Design review of a nanobody against Variovorax chorismatase

A tryptophan on a beta strand is the most distinctive residue of this site on chorismatase from Variovorax sp. The site also takes in neighbouring strands, a loop with two aspartates and the end of a helix.

Target sequence: MRFQGETPSSSSLRVERLSLADSLALAADGPAPFAAIGYGTPERLDWMPPVDASVLSERGAVADVWHAAGPAVQTGRTGLVRWRADDHWLLGAIDLDESVEKQGLAELAHRAYRDLFATLDQSGIAHPLRIWNYLPQINGDGGGLERYRQFNLGRQDAFLEAGRAAFEGAPAACALGIHRGALSVRFLAGRRAPLPIENPRQVSADLAPVSRTPL

Starting nanobody: DVQLVESGGGLVQPGGSLRLSCAASGRTSSIYGMGWFRQAPGKEREFVVAINRDGIITDAVSLEGRFTISRDNAKNTVYLQINSLRPEDTAVYYCASYTGKVLNFVNEEASFDYWGQGTLVTVSS

Modelled complex:
């Protein structure tokens, strides 16, 4: 039995960046990690939904892998969100193929964020800690700025409709350009809000670094 | 109080389809969402799918999208369409409703306040 001490850490979350091979090895002899985001891999695994990003120049695909101390992970889908959760943490993934969608980027972003917020609200794991947006073709000539504007219009509408302050996810929210692939959103949430002071990292705000591309 | 009455269970062949209905009555204005659970012989009851007031659907990924929920608000009724039926889908199917906005994603059953009596679905060749 553990005394009530400084770190019962039953809800701690740790992240590491691994090669794809090393990340797959983690699941070979035991349970899969809590969740991962894979970059540059074509393979889709339930615990590591990929982002089709050509950001790797060295030796292939990498993944950001989250480790939780808690009990077994559950999986499900809420609207557009496929999620993995325990009783404290949730990682959600949205992937929309613009080539088969009839709606424009603003509407797709709106739908994505509505279902993101619905997942947070319904799960009770309601505090966004980090949001990653992966937008195809925003680093290109001319049209990239308008695509970014359209994405932000849809996102802002969803924030307003959900009654959420943009800042609940804003410190960790980013928009990253990718060459091609799905319009993708990844988000991490916790059951407890970050502390209101300058040290959100103790509430797992120390999340995996991801590559940023200027918009 | 909310009362839930399921119907539509029965015997079907593998590969077939079945549609279950659940009619809600009583204090239906308190319902935030409705959904379906199932319990196979010798197994624990498991979550299948739910739909909330805003039409947002939450389902279990393990069921591979073969289970589709829909709702008729005028009749306070939800439906479960089950396609490509398999023998392992044999179970008692329960309708349930919840009034709070939160579904416990690691124990969905704990979030549901009212339950129907269940309807048996048997899948056999």

All structures and outcomes here were computed, not measured, and may be mistaken. Numbering is sequential along each chain and follows no antibody scheme. A script chose the binder substitutions, and each round was compared with the baseline, the best design up to then.

Round 1 made T58Q, K101N and F105S. In the binder's CDR2, Thr58 had hydrogen-bonded to target Thr78 and Gln122. In CDR3, Lys101 had grazed target Asp121 and Gln122, while Phe105 had nestled among target Trp83, Leu90, Thr119, Gln122 and Ser123. Predicted binding went far down against the starting design. The variant could not be placed reliably. Losing a ring from a partly hydrophobic pocket was a plausible cause, though no substitution was isolated.

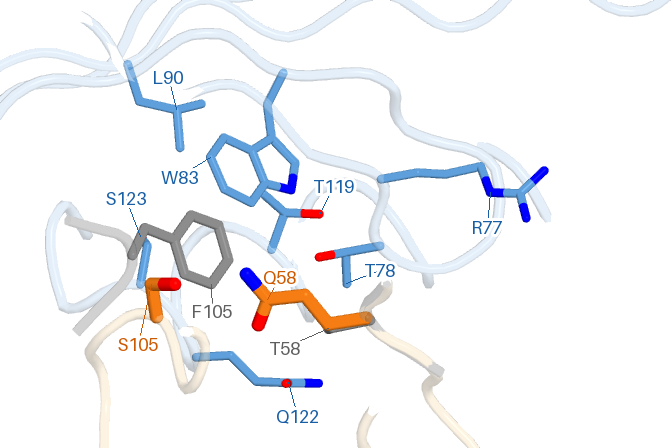
F105S and T58Q are overlaid on the earlier pose near target Thr78, Trp83 and Gln122, with old side chains gray, new ones orange and target residues blue. Each close-up shows one of several predicted models, with close polar atoms joined by dashes; the text goes by what most predictions agree on, which may be fewer bonds.

Round 2 made I56A, V102N and V106S. Binder Ile56 had rested on target Ala118, Val102 on target Gly124, and Val106 on target Gln74, Asp86 and Asp87. As a result, predicted affinity decreased sharply. No dependable binding geometry emerged, perhaps because three hydrophobic contacts were reduced at once.

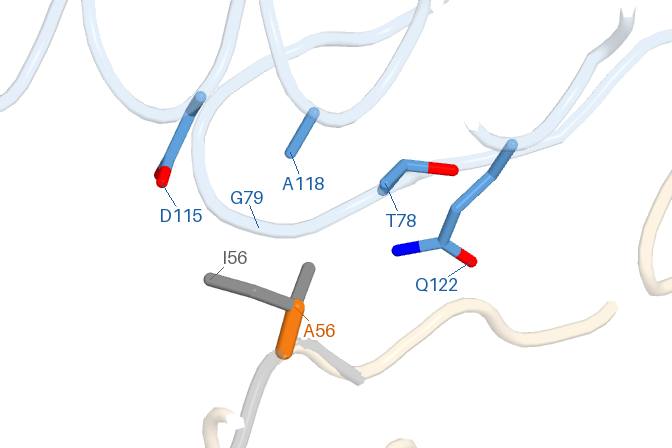
I56A is overlaid near target Thr78, Ala118 and Gln122.

Round 3 paired V102I with N104R. Binder Val102 had touched target Gly124, while Asn104 had no steady partner. Once both were made, the modelled interaction was strengthened, and this became the baseline. Ile102 met target Asp121, and Arg104 lay against target Arg191 despite their like charges. Binder Ile56 gained target Thr78 and Arg114, while Phe105 lost target Leu90 and Gln122. Closer CDR2 packing may have helped, but neither substitution could be credited alone.

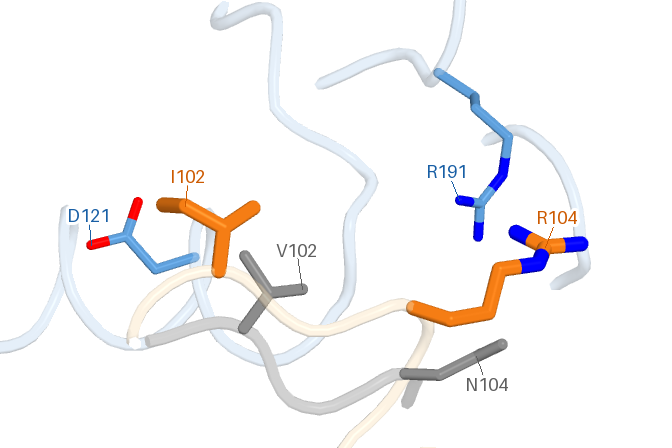
V102I and N104R are shown with target Asp121 and Arg191.

Round 4 made I56T and V106E. Binder Ile56 had touched target Thr78, Arg114 and Ala118, and Val106 now lay against target Gln122, sharing a backbone hydrogen bond with it. The predicted change in binding was a large decrease. The complex was too uncertain to read. Threonine offers less hydrophobic surface, and glutamate may have been repelled by the site's aspartates.

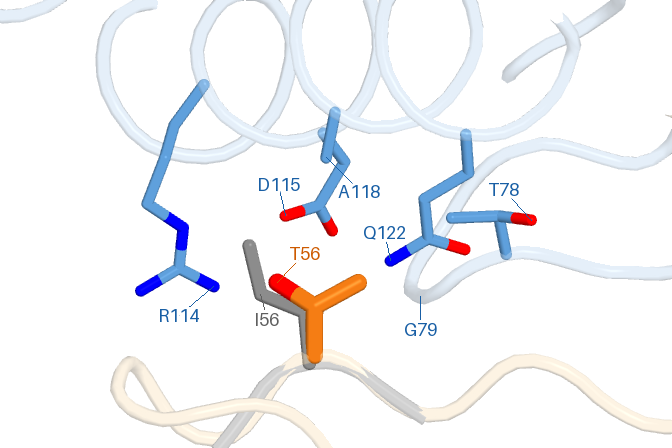
I56T is overlaid near target Thr78, Arg114 and Ala118.

Round 5 tried V106A alone, shortening the same valine beside target Gln122. Carrying it, the nanobody was predicted to be a much weaker binder than the baseline. Ala106 only brushed target Gln74 and Asp87. Binder Leu103 moved its backbone bond from target Asp121 to Gln122, and Ile56 lost target Arg114. The valine may have supported this baseline's particular loop arrangement.

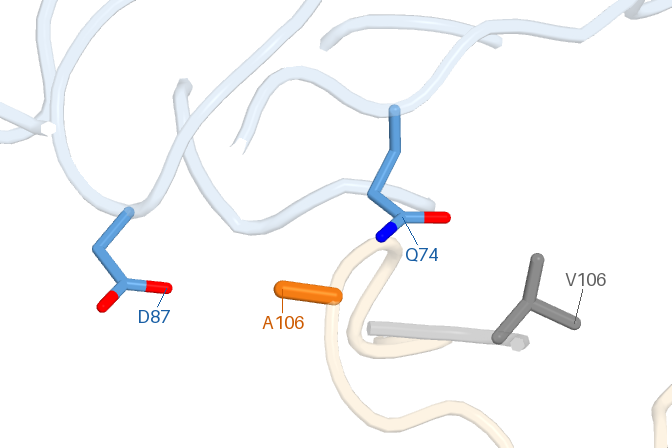
V106A is shown with target Gln74 and Asp87.

Round 6 made E108I, at a CDR3 glutamate with no steady target contact. It was predicted to be beneficial for binding and was carried forward. Ile108 had no steady contact either, but binder Arg104 gained a salt bridge to target Asp87 and Leu103 a backbone bond to target Gln122, while CDR2 lost packing against target Thr78 and Arg114. Removing a nearby negative charge may have freed Arg104 to pair with the target.

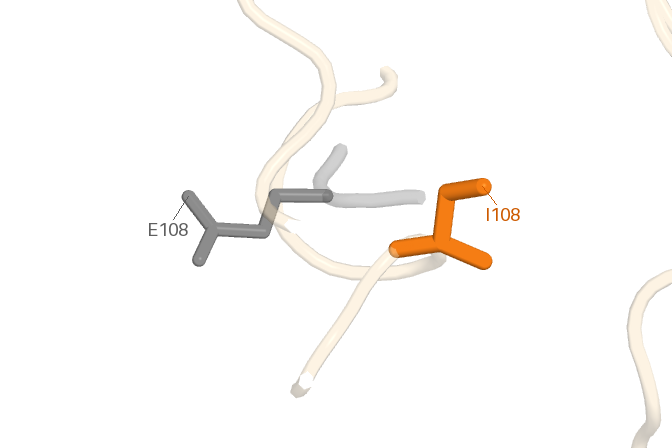
E108I is shown, with no target residue close enough to draw.

Round 7 combined I56L, I102Y and V106A. In this baseline, binder Ile56 had touched target Ala118, Ile102 target Ser123, and Val106 target Gln74, Asp86 and Asp87. Predicted binding went up, and all three entered the baseline. Leu56 spanned target Thr78, Ala118 and Gln122, Tyr102 covered target Gly124, and Ala106 fitted against the two aspartates. Target Gln122 lost its hydrogen bond to binder Thr58 but gained bonds to Asn52, Tyr98 and the Lys101 backbone. This wider engagement may explain the gain. V106A had been costly alone, so either its surroundings now suited it or its companions outweighed it.

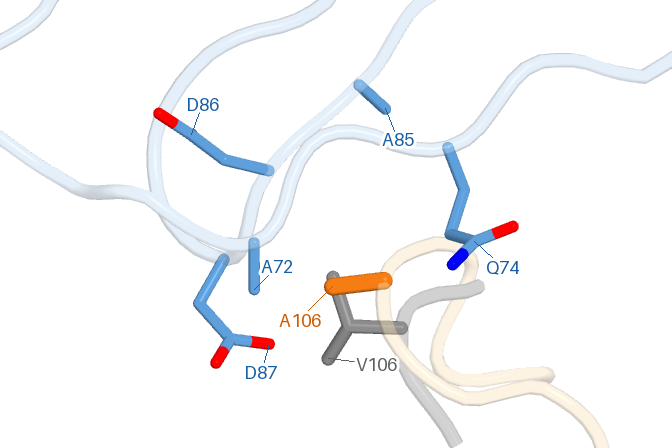
V106A is shown with target Gln74, Asp86 and Asp87.

Round 8 made L56P, I57L and D59T in CDR2. Binder Leu56 had bridged the target's strand and helix, and Ile57 had a backbone bond to target Gly79. Binder Asp59 had held target Arg77 by a backbone bond, packing and a salt bridge. With these substitutions, computed affinity decreased. Both backbone bonds survived and Pro56 stayed in contact, but Thr59 could not form the salt bridge. That loss may have mattered, although binder Glu64 took up a bridge to the same arginine.

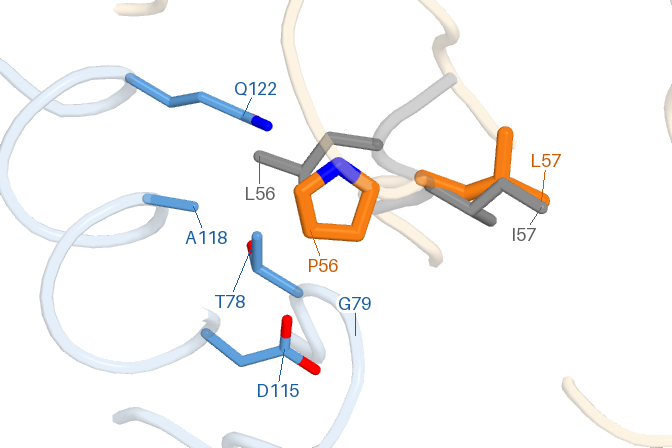
L56P and I57L are shown with target Thr78, Gly79 and Ala118.

Round 9 made I57Y, K101T and L103H. Binder Ile57 had bonded through its backbone to target Gly79, as Lys101 and Leu103 had to target Gln122, against which the leucine also leaned. Once these were made, the predicted interaction was severely undermined. Tyr57 and His103 kept their backbone bonds, but the packing at 103 disappeared and Thr101 made only glancing contact. A looser hold on target Gln122 may have contributed, though the contacts did not fully explain so large a fall.

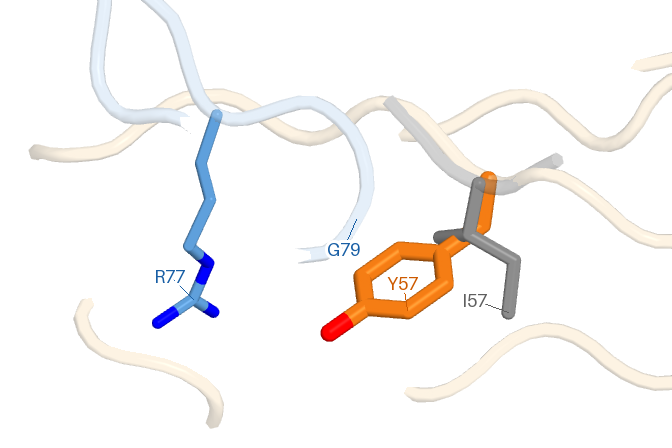
I57Y is shown with target Arg77 and Gly79.

Round 10 made T58P, Y102R and I108W. Binder Thr58 had hydrogen-bonded to target Thr78, Tyr102 had covered target Gly124, and Ile108 had by now reached target Trp83. The computed change in binding was a steep decrease. No trustworthy placement was found. Proline lacks both a hydroxyl and a backbone NH and could have disturbed CDR2, though the added charge or bulk in CDR3 might equally have hurt.

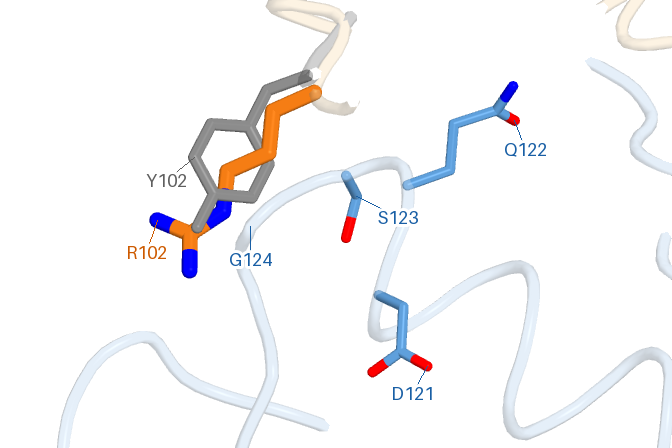
Y102R is shown with target Asp121 through Gly124.

Round 11 tried I108L, at the isoleucine touching target Trp83. Carrying it, the nanobody was expected to bind about as well as the baseline, which was retained. Leu108 had no steady contact, and binder Tyr98 lost its bond to target Gln122, suggesting that neither interaction was essential.

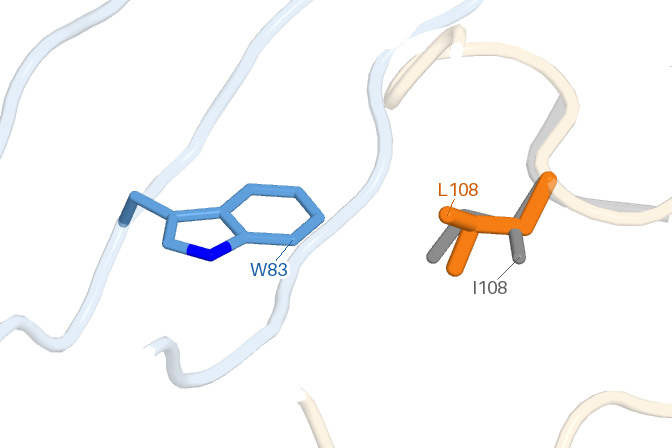
I108L is shown with target Trp83.

Round 12 tried K101H, where the lysine's backbone had bonded to target Gln122. It was predicted to be roughly neutral for binding and was not kept. His101 made the same bond, which presumably did not need the lysine side chain.

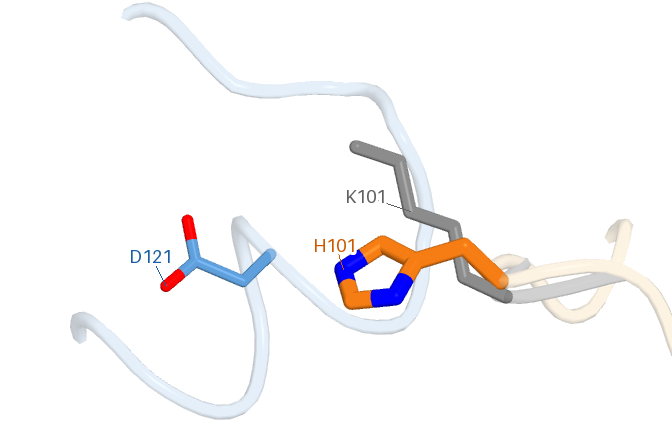
K101H is shown with target Asp121.

Round 13 made I57F, L103I and A106D. Binder Ile57 had bonded to target Gly79, Leu103 had bonded to and leaned on target Gln122, and Ala106 had touched target Asp86 and Asp87. Predicted binding went down from the baseline. Those contacts persisted, but binder Arg104 lost its salt bridge to target Asp87. A new carboxylate beside two target aspartates was a likely source of repulsion.

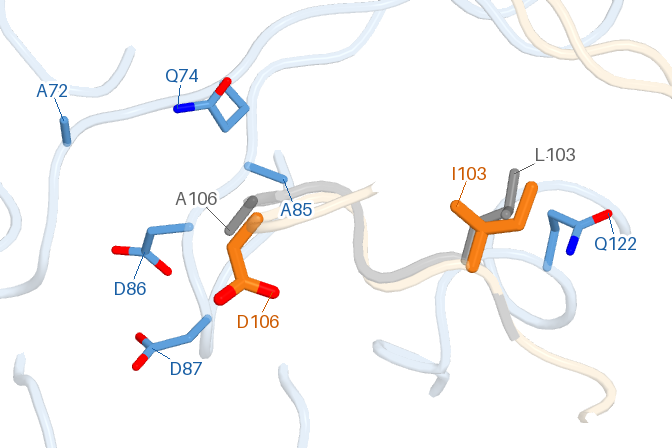
A106D and L103I are shown with target Asp86, Asp87 and Gln122.

Round 14 made Y102M, R104S and F105N. Binder Tyr102 had covered target Gly124, Arg104 had paired with target Asp87, and Phe105 had filled the pocket at target Trp83. As a result of the three, modelled affinity decreased. Met102 kept its contact, but Ser104 formed no salt bridge and Asn105 reached only target Trp83 and Ser123. Target Gln122 also lost its bonds to binder Asn52, Tyr98 and Lys101, while regaining Thr58. The emptier pocket and the lost charge pair were both plausible causes.

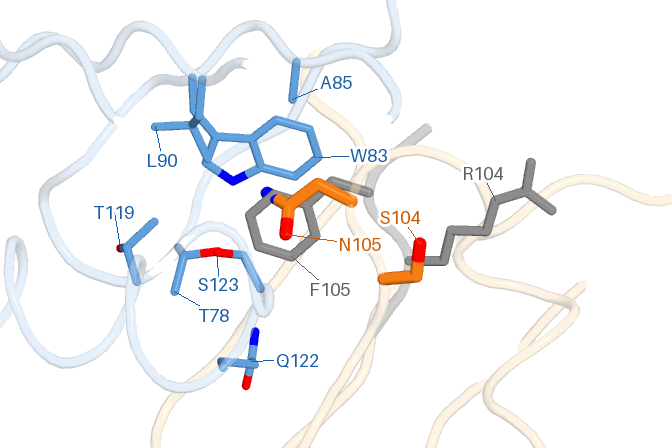
F105N and R104S are shown with target Trp83, Leu90 and Ser123.

Round 15 tried Y102I, at the tyrosine over target Gly124. Once it was made, the predicted interaction was essentially preserved, and the baseline stood. Ile102 touched the same glycine, suggesting that no ring was needed, although binder Tyr98 lost its bond to target Gln122.

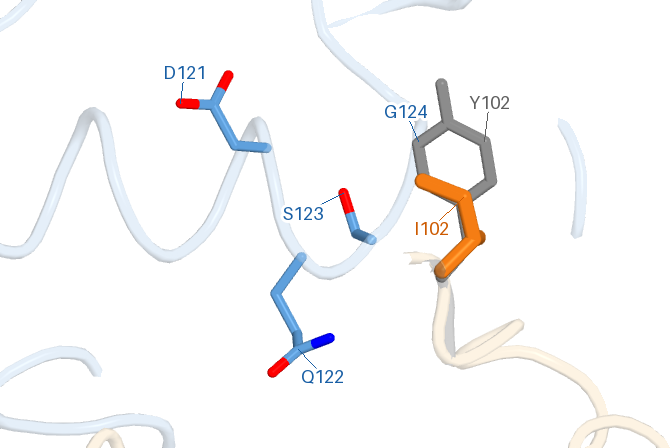
Y102I is shown with target Asp121 through Gly124.

Round 16 tried Y102F, removing the hydroxyl from that tyrosine over target Gly124. The computed change in binding was negligible, and tyrosine stayed. Phe102 kept the contact, so the hydroxyl apparently added little.

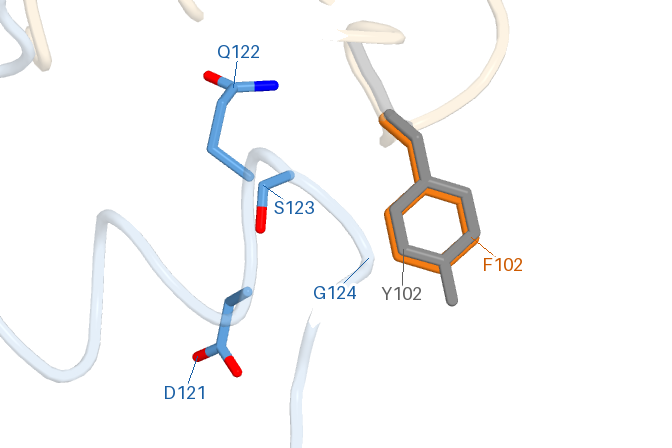
Y102F is shown with target Asp121 through Gly124.

Round 17 made T58R and R104K. Binder Thr58 had bonded to target Thr78, and Arg104 had paired with target Asp87. Carrying both, the nanobody was predicted to be a far weaker binder than the baseline. Arg58 lay against target Trp83 without the hydrogen bond, and Lys104 found no steady partner. Arginine may have been too bulky at 58, and lysine may have lacked the reach or geometry needed at 104.

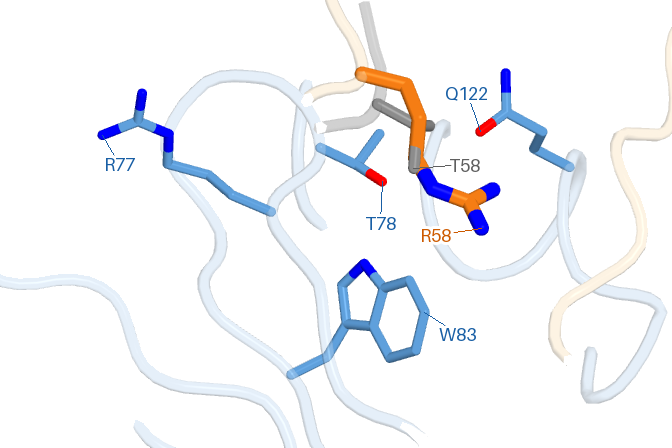
T58R is shown with target Thr78, Trp83 and Gln122.

Round 18 made N52S, T58S and R104D. Binder Asn52 had bonded to target Gln122, Thr58 to target Thr78, and Arg104 to target Asp87. The set was predicted to be highly detrimental to binding. Ser58 bonded to target Thr78 and Gln122, but Ser52 only skimmed that glutamine, and Asp104 made just faint contact with target Arg191. Charge reversal near the acidic loop and the shorter side chain at 52 were the likelier causes.

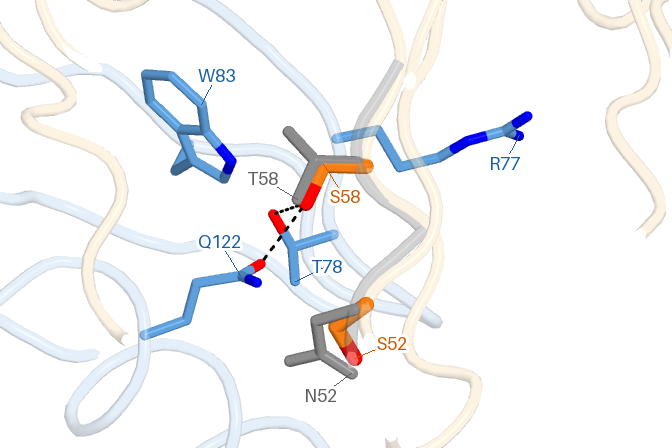
T58S and N52S are shown with target Thr78 and Gln122.

The best design overall came from round 7 and differed from the start by I56L, V102Y, N104R, V106A and E108I. It was predicted to bind far better than the starting nanobody, with a confidently modelled interface.

Final sequence: DVQLVESGGGLVQPGGSLRLSCAASGRTSSIYGMGWFRQAPGKEREFVVAINRDGLITDAVSLEGRFTISRDNAKNTVYLQINSLRPEDTAVYYCASYTGKYLRFANIEASFDYWGQGTLVTVSS

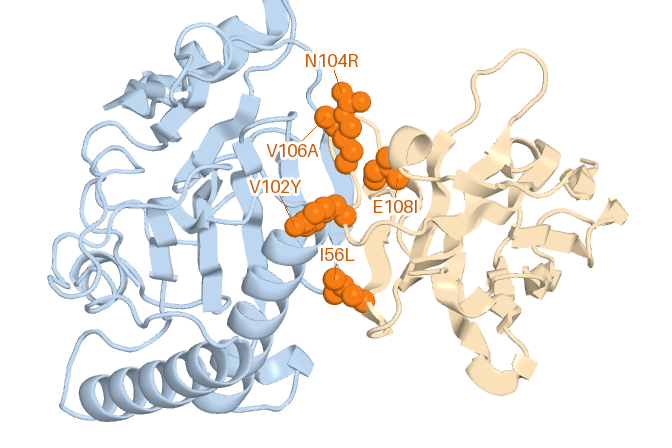
The whole final complex is shown with the target pale blue, the binder pale orange and the side chains that differ from the start as orange spheres.

The predictions favored a CDR2 that paired its backbone, at 57 and 59, with target Gly79 and Arg77. Around those bonds they favored an aliphatic side chain at 56, a small hydroxyl at 58 for target Thr78, and aspartate at 59 for target Arg77. In CDR3 they favored phenylalanine at 105 in the target's Trp83 pocket, arginine at 104 for target Asp87, and isoleucine or leucine over glutamate at 108. Both loops converged on target Gln122, through binder Asn52 and the backbones of 101 and 103.

Binder position 102 accepted tyrosine, phenylalanine or isoleucine, and 101 accepted histidine. Position 106 suited a small nonpolar residue, with alanine's effect apparently depending on context. The predictions disfavored designs with acidic residues at 104 or 106, small polar residues at 105, or proline or arginine at 58. Those warnings, like most of the preferences, came from combined substitutions, so each position's share remained an inference.